# Shaping a Minibinder for Adenosylcobinamide Kinase

The starting design is a helical minibinder of 71 residues, with no reliably modelled position on its target, adenosylcobinamide kinase from Sulfobacillus. Every structure and outcome here comes from computation, not from laboratory measurement.

Target sequence: MEILSLSIDRRRDGLLYYDGWDVLVGYSFILGGARSGKSRYAEERVALLAGRTSEPVVYLATGIVTDQEMRDRIAIHQQNRPSHWLTVEEPMDVARWLDERQEPAIVLLDCLSLLLNNWIYAGLTDAAIEHRIGGLCRSLEAFRYDLVVVSNEVGQGIVPEYPLARRYRDALGRLNQQVARAAEHVIWMVAGLPLDVRKLGPEW

Starting binder: MLDALERLVDRLEREIRAALETGNDDPPVARFFLIIQILDENGDASDRGRRIRRRAVALFERLDRAWEARQ

Structure prediction before any mutation:
């Protein structure tokens, strides 16, 4: 049985918010372009967290795969994940899944850029997308367990620079900015190397 | 992988033809980005993969030109 302890953390106004048995830990947000190593880094971070606890790992996948050959190919590319991780496919309503999760878990959400693509492909209006972004951000902030979130950086080789693509680029930028704003750690992947953006920026 | 990507590009082509007739751009944009993300993340440098990418880009550029002409 874990011994209850009280600790003080001077985050915001110098006070620690004690919530039952544990301190709120926040989430890590990992950004990168194509082939930046963001998914591999995220999986390595989650594996390290999993080594410190008996909590299950949930790989929360947002990709829609409608073709069996493509599904099999993606599974081969991801075969290095530990086999005991639970895979959950949630292409549309990650916020609800997070809100409804009552059991402890280490969650790897992969990824926000595909989630946004799914919303656009489903025909959501700009207003509906902004509503979904707001709800998602609230659910990410409220999630009580370990959470690692992956997304693509705008303009880093994933999204071409076509004028017609402006709607998608603008929405992804807003989504990434809002998620990053509340994240405990923001990691930018450059050539396979992780950079902690908050440690590099101004101290505000 | 490449056979599935070609099927996705075939769907993109049909959606672009429909968008050119109706002016609805959003579904073709989403499918184009999906195809590009899969190609870029899986690192396909084969001649066939490069041809699939070029075909998808050419189809999307037709839509982009038509969209610009309506502005």
């Amino acid at each position: 049985m874990e011994i209850l302890s009280l600790s003080i953390d001077r985050r915001r106004d110098g006070l620690l918010y004690y919530d039952g048995w544990d301190v709120l830990v926040g989430y890590s947000f990992i950004l990168g372009g194509a082939r930046s190593g963001k998914s591999r880094y995220a999986e390595e971070r989650v594996a390290l967290l999993a080594g410190r606890t008996s909590e299950p790992v949930v790989y929360l996948a947002t990709g829609i795969v409608t073709d069996q050959e493509m599904r099999d190919r993606i599974a081969i590319h991801q075969q290095n994940r530990p086999s005991h991780w639970l895979t959950v496919e949630e292409p549309m309503d990650v916020a609800r899944w997070l809100d409804e999760r009552q059991e402890p878990a280490i969650v790897l959400l992969d990824c926000l850029s595909l989630l946004l693509n799914n919303w656009i492909y489903a025909g959501l209006t700009d207003a509906a997308i902004e509503h979904r972004i707001g709800g998602l951000c609230r659910s990410l902030e409220a999630f009580r367990y370990d959470l690692v979130v992956v997304s693509n950086e705008v303009g880093q080789g994933i999204v071409p620079e076509y004028p017609l693509a402006r709607r998608y680029r603008d929405a992804l930028g807003r989504l990434n900015q809002q998620v990053a704003r509340a994240a405990e750690h923001v990691i930018w992947m450059v050539a396979g190397l992780p950079l902690d953006v908050r440690k590099l920026g101004p101290e505000w | 992988m490449l056979d599935a990507l070609e099927r996705l590009v075939d769907r993109l082509e049909r959606e672009i033809r429909a968008a050119l007739e109706t002016g609805n751009d959003d579904p073709p944009v989403a499918r184009f980005f999906l195809i590009i993300q899969i190609l870029d993340e899986n690192g396909d440098a084969s001649d066939r993969g490069r041809r699939i990418r070029r075909r998808a880009v050419a189809l999307f550029e037709r839509l982009d030109r038509a969209w610009e002409a309506r502005q």

Each mutant carries one substitution in the binder and is compared with the template, the best design so far.

## 1. Phenylalanine 60 to leucine

Phe60, in the binder's third helix, has no assignable contacts while the pose is uncertain. With leucine, predicted binding is reduced. The mutant also lacks a dependable pose, so any role for the lost aromatic ring is conjecture.

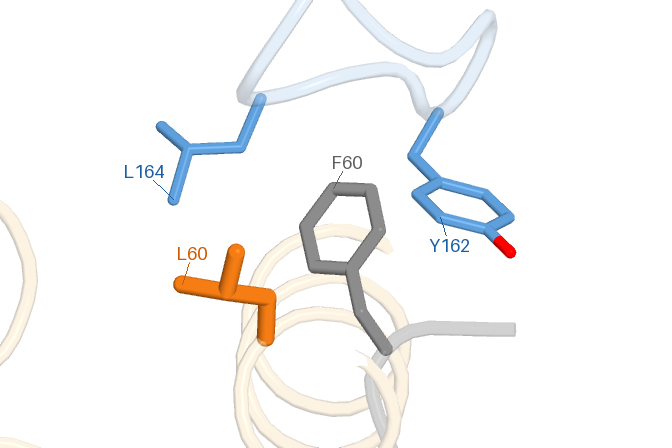
Phenylalanine 60 to leucine near target Tyr162 and Leu164, with the old side chain gray, the new one orange and target residues blue. Here and below, any dashes link polar atoms that lie close in one sampled model; the text follows the consensus of the predictions, so the two can differ.

## 2. Leucine 39 to asparagine

Leu39 is a nonpolar residue of the second helix, with unknown partners. Asparagine is predicted to be deleterious, and the pose stays unresolved. Its weak preference for helices or its polarity may be responsible.

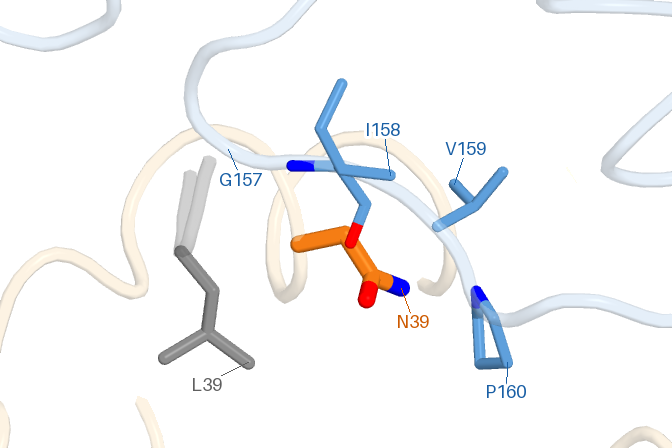
Leucine 39 to asparagine near target Ile158 and Val159, with the old binder overlaid on the new pose.

## 3. Aspartate 64 to methionine

Asp64 places a negative charge on the third helix, with no established target contact. Methionine is expected to hurt binding. It gives up charge for a flexible, oily chain, but no trustworthy pose shows why that matters.

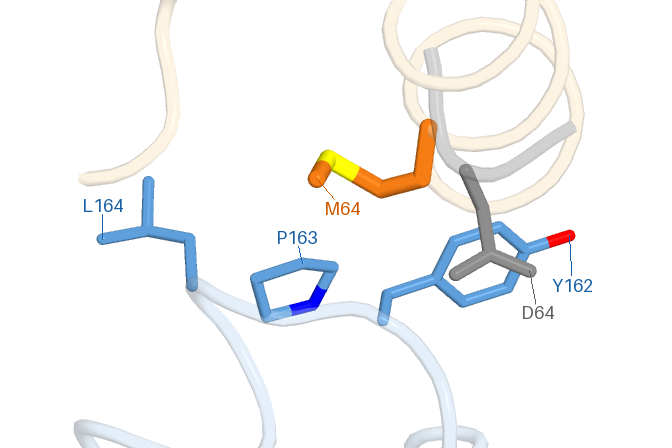
Aspartate 64 to methionine beside target Tyr162, Pro163 and Leu164.

## 4. Leucine 39 to phenylalanine

Here the second helix's Leu39, still without known partners, becomes aromatic. Predicted binding is essentially unchanged, and the template is retained. Phe39 makes no consistent target contact. Taken with the asparagine mutant, this suggests that the position needs hydrophobic character more than a particular shape.

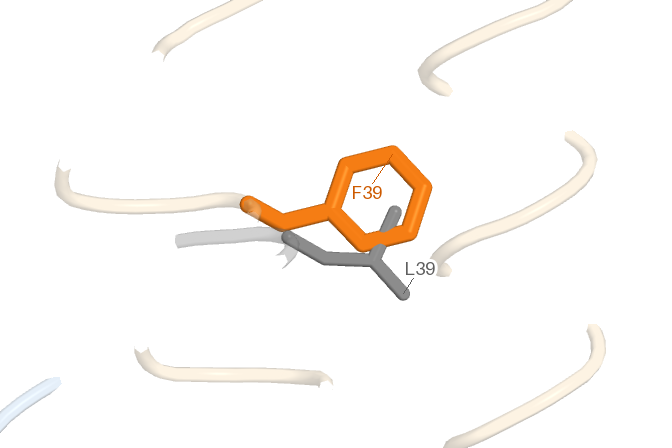
Leucine 39 to phenylalanine, with no target residue near enough to draw.

## 5. Aspartate 26 to histidine

Asp26 lies near the start of the second helix, its contacts undetermined. Histidine is predicted to diminish binding, and the binder remains unplaced. Aspartate often stabilizes the beginning of a helix, which might contribute to the difference.

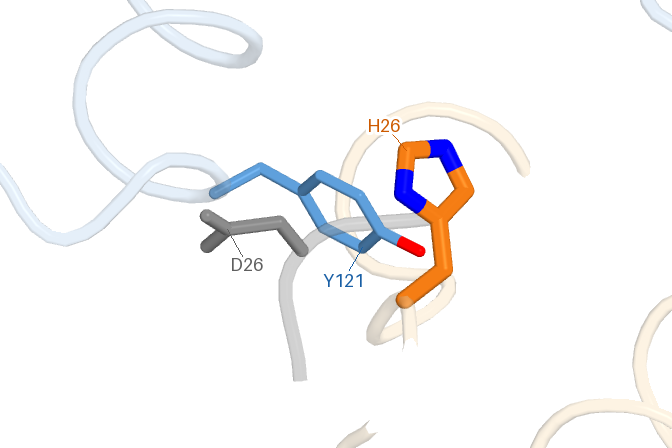
Aspartate 26 to histidine near target Tyr121, with the old binder overlaid on the new pose.

## 6. Phenylalanine 60 to tryptophan

This substitution enlarges the ring of Phe60 in the third helix, where contacts are still undefined. It is predicted to destabilize the complex and yields no reliable pose. Since leucine also falls short, the site may suit phenylalanine's particular size and shape.

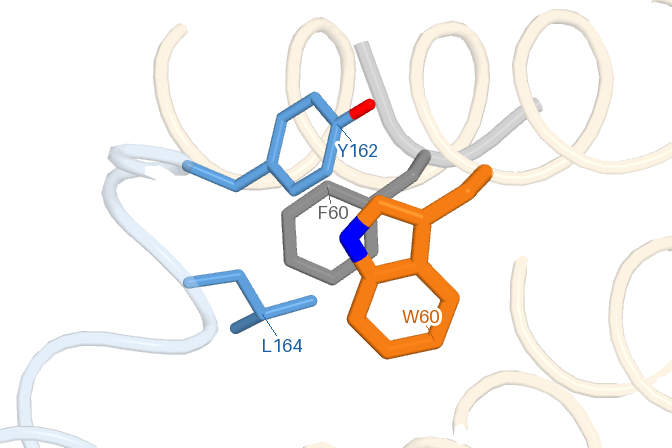
Phenylalanine 60 to tryptophan near target Tyr162 and Leu164.

## 7. Arginine 31 to alanine

Arg31 extends a long, positive side chain from the second helix toward no identifiable partner. Predicted binding is reduced with alanine. Lost reach or charge could be the cause, though the unsettled pose cannot confirm either.

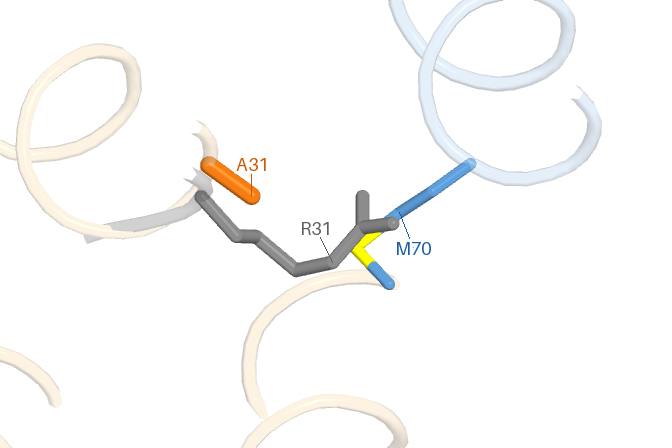
Arginine 31 to alanine near target Met70, with the old binder overlaid on the new pose.

## 8. Phenylalanine 32 to tyrosine

Phe32, also in the second helix and without assigned contacts, gains a hydroxyl group. The substitution is predicted to be deleterious. Burying a hydroxyl can be costly, but the mutant's position is too uncertain to show whether that happens.

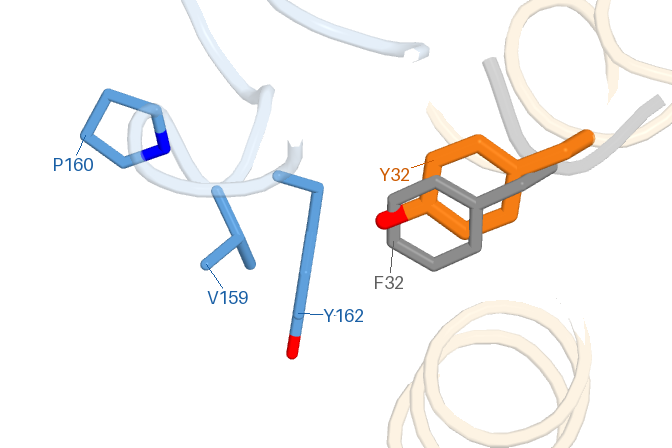
Phenylalanine 32 to tyrosine near target Val159, Pro160 and Tyr162.

## 9. Asparagine 42 to serine

Asn42 sits at the far end of the second helix, with no defined target partner. With serine, predicted binding is greatly improved, and this mutant becomes the template.

The binder now has a credible pose, in which Ser42 only grazes target His77. So light a contact does not explain the gain. Perhaps the smaller side chain lets the helix end settle against the target.

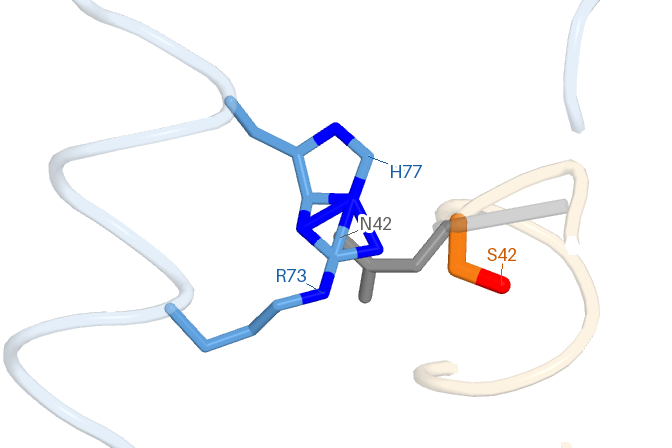
Asparagine 42 to serine beside target Arg73 and His77.

## 10. Valine 57 to asparagine

In the Ser42 template, Val57 of the third helix brushes target Tyr162. Asparagine is predicted to diminish binding sharply. The pose becomes unreliable again, a large effect for such a marginal contact. Valine may help hold the binder's helices in a way that a polar amide cannot.

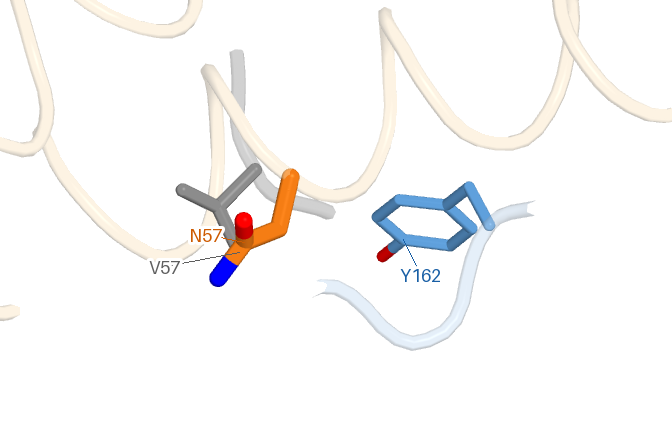
Valine 57 to asparagine near target Tyr162.

## 11. Glutamine 37 to histidine

Gln37, in the second helix, rests against target Leu114 and hydrogen-bonds to target Asn152. Histidine is predicted to boost binding, so it joins Ser42 in the template.

His37 keeps the Leu114 contact but gives up the hydrogen bond, while binder Arg31 now lies against target Tyr121. A flat ring may fit the nonpolar leucine better than a flexible amide does, and may slightly reseat the helix.

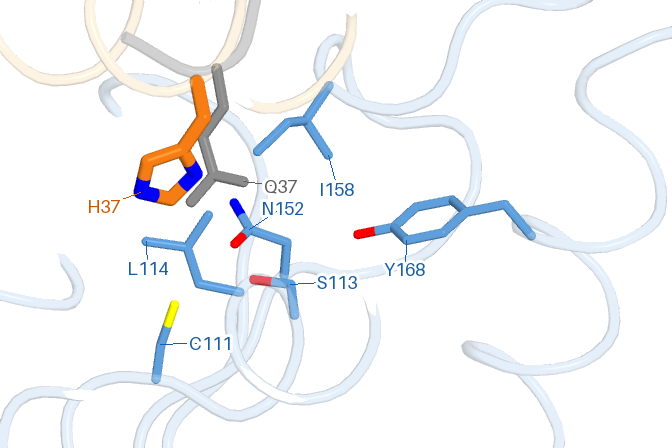
Glutamine 37 to histidine among target Leu114, Asn152, Ile158 and Tyr168.

## 12. Glutamate 68 to glutamine

Glu68, late in the third helix, makes glancing contact with target Pro163. Removing its charge is predicted to be neutral, and the template keeps glutamate.

Gln68 sits more fully on Pro163, and binder Ala4 gains contact with target Arg73, but binder Arg31 no longer rests on target Tyr121. These shifts may offset one another.

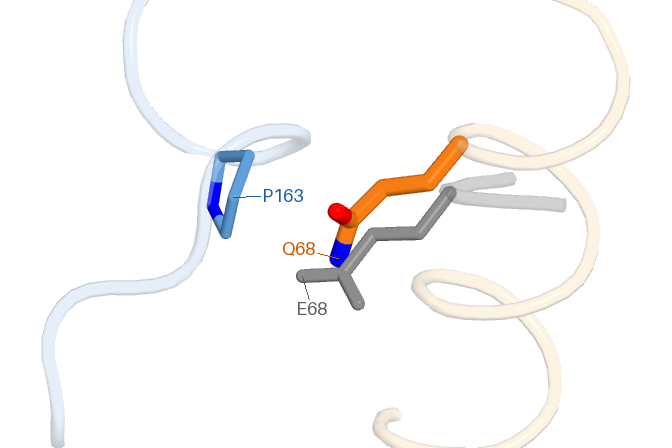
Glutamate 68 to glutamine beside target Pro163.

## 13. Isoleucine 36 to glutamine

Ile36 belongs to the second helix and has no persistent contact with the target. Glutamine is predicted to destabilize the complex severely. No dependable pose survives, and direct contacts do not account for the loss. Isoleucine may instead support the binder's hydrophobic core.

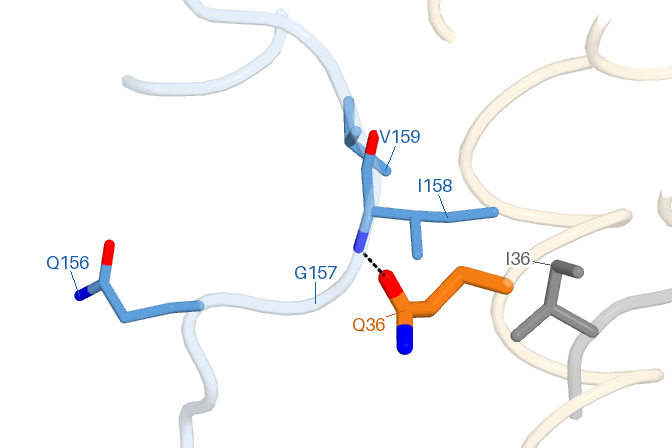
Isoleucine 36 to glutamine near target Gln156, Gly157, Ile158 and Val159.

## 14. Alanine 4 to arginine

Ala4, in the first helix, nestles against target Met70. Arginine is expected to hurt binding. The Met70 contact disappears, and Arg4 brings its positive charge close to target Arg73. Repulsion and the loss of a compact nonpolar fit are both plausible causes.

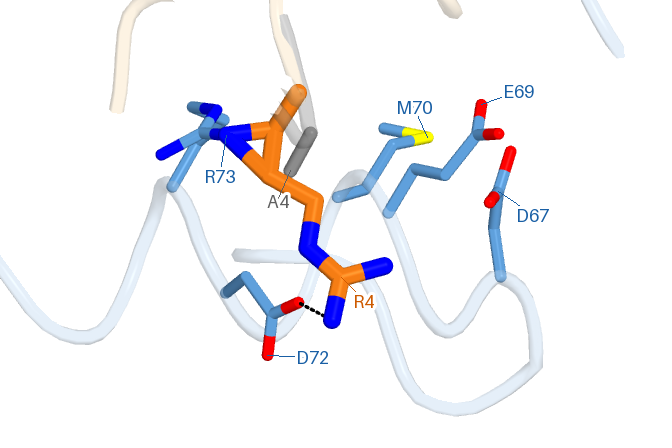
Alanine 4 to arginine near target Asp67, Glu69, Met70 and Arg73.

## 15. Valine 29 to glutamate

Val29, in the second helix, presses against target Leu164. With glutamate, predicted binding is strongly reduced.

Glu29 lies against target Ile120 instead, and the interface rearranges. Binder Pro27 meets target Leu164, and binder Phe33 meets target Asn117 and Val159. Meanwhile, binder Glu15 loses its hydrogen bond to target Tyr121, and binder Asp25 and Asp26 leave target Leu164 and Ile120, respectively. A carboxylate probably fits poorly on this hydrophobic surface and displaces the helix.

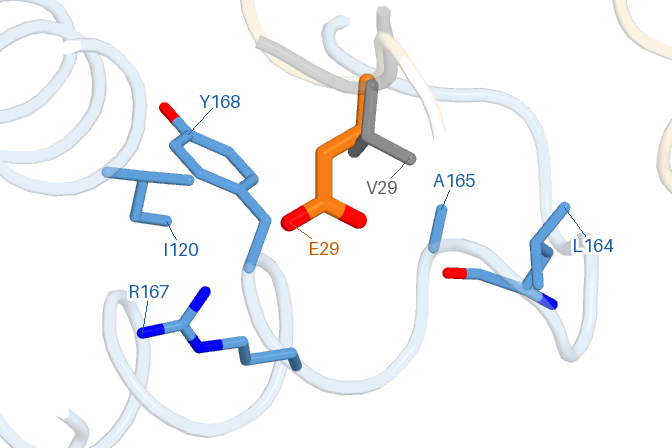
Valine 29 to glutamate among target Ile120, Leu164, Arg167 and Tyr168.

## 16. Histidine 37 to glutamate

The template's His37 lies against target Leu114 from the second helix. Glutamate is predicted to be deleterious, so histidine stays.

Glu37 restores the hydrogen bond to target Asn152 but loses Leu114, and binder Arg31 no longer packs against target Tyr121. Across glutamine, histidine and glutamate, the fit against Leu114 appears to matter more than the bond to Asn152.

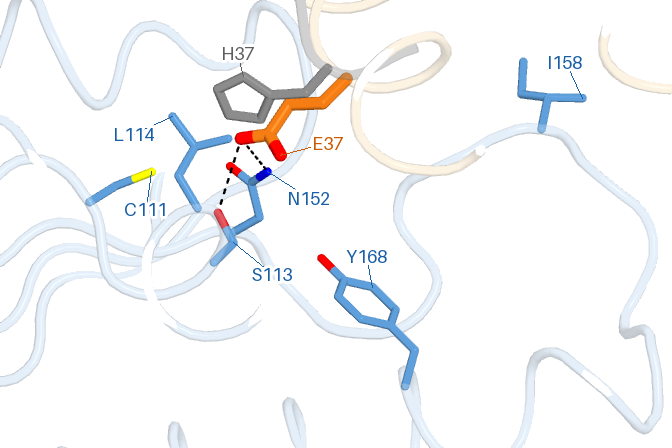
Histidine 37 to glutamate among target Leu114, Asn152, Ile158 and Tyr168.

## What the target asks of a binder

The best design combines asparagine 42 to serine with glutamine 37 to histidine. It has a confidently modelled interface, and its predicted binding is greatly improved over the start.

Final binder: MLDALERLVDRLEREIRAALETGNDDPPVARFFLIIHILDESGDASDRGRRIRRRAVALFERLDRAWEARQ

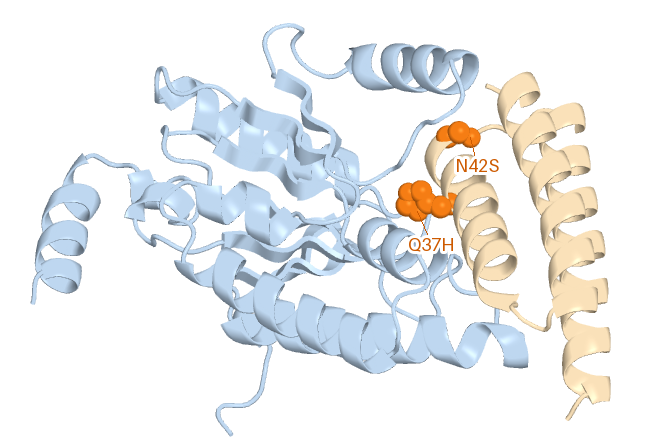
The final complex, with the target pale blue, the binder pale orange and the substituted side chains as orange spheres.

The predictions favor nonpolar and aromatic coverage of target Tyr162 and Leu164. Binder Val29 meets Leu164, Phe32 meets Tyr162, and Phe60 spans both. Binder Phe33 and Trp67, neither varied, extend this surface to target Tyr168 and Pro163, respectively. The binder also does best with histidine at 37 against target Leu114, a small serine at 42 near target His77, and alanine at 4 against target Met70.

Polar contacts surround this packing in the model. Binder Asp26 pairs with target Arg167, binder Arg31 hydrogen-bonds to target Tyr121, and binder Asp64 bonds to the backbone of target Leu164. These may explain the earlier losses at those positions, although those mutants had no reliable pose. Binder Arg7, Arg11 and Glu41 add untested salt bridges, the arginines to the acidic patch around target Asp67 and the glutamate to target Lys38.

The predictions disfavor a negative charge at binder positions 29 and 37, arginine at 4 beside target Arg73, and the tested replacements for phenylalanine at 32 and 60. They also favor keeping positions 36, 39 and 57 hydrophobic, even though these residues make little or no contact with the target.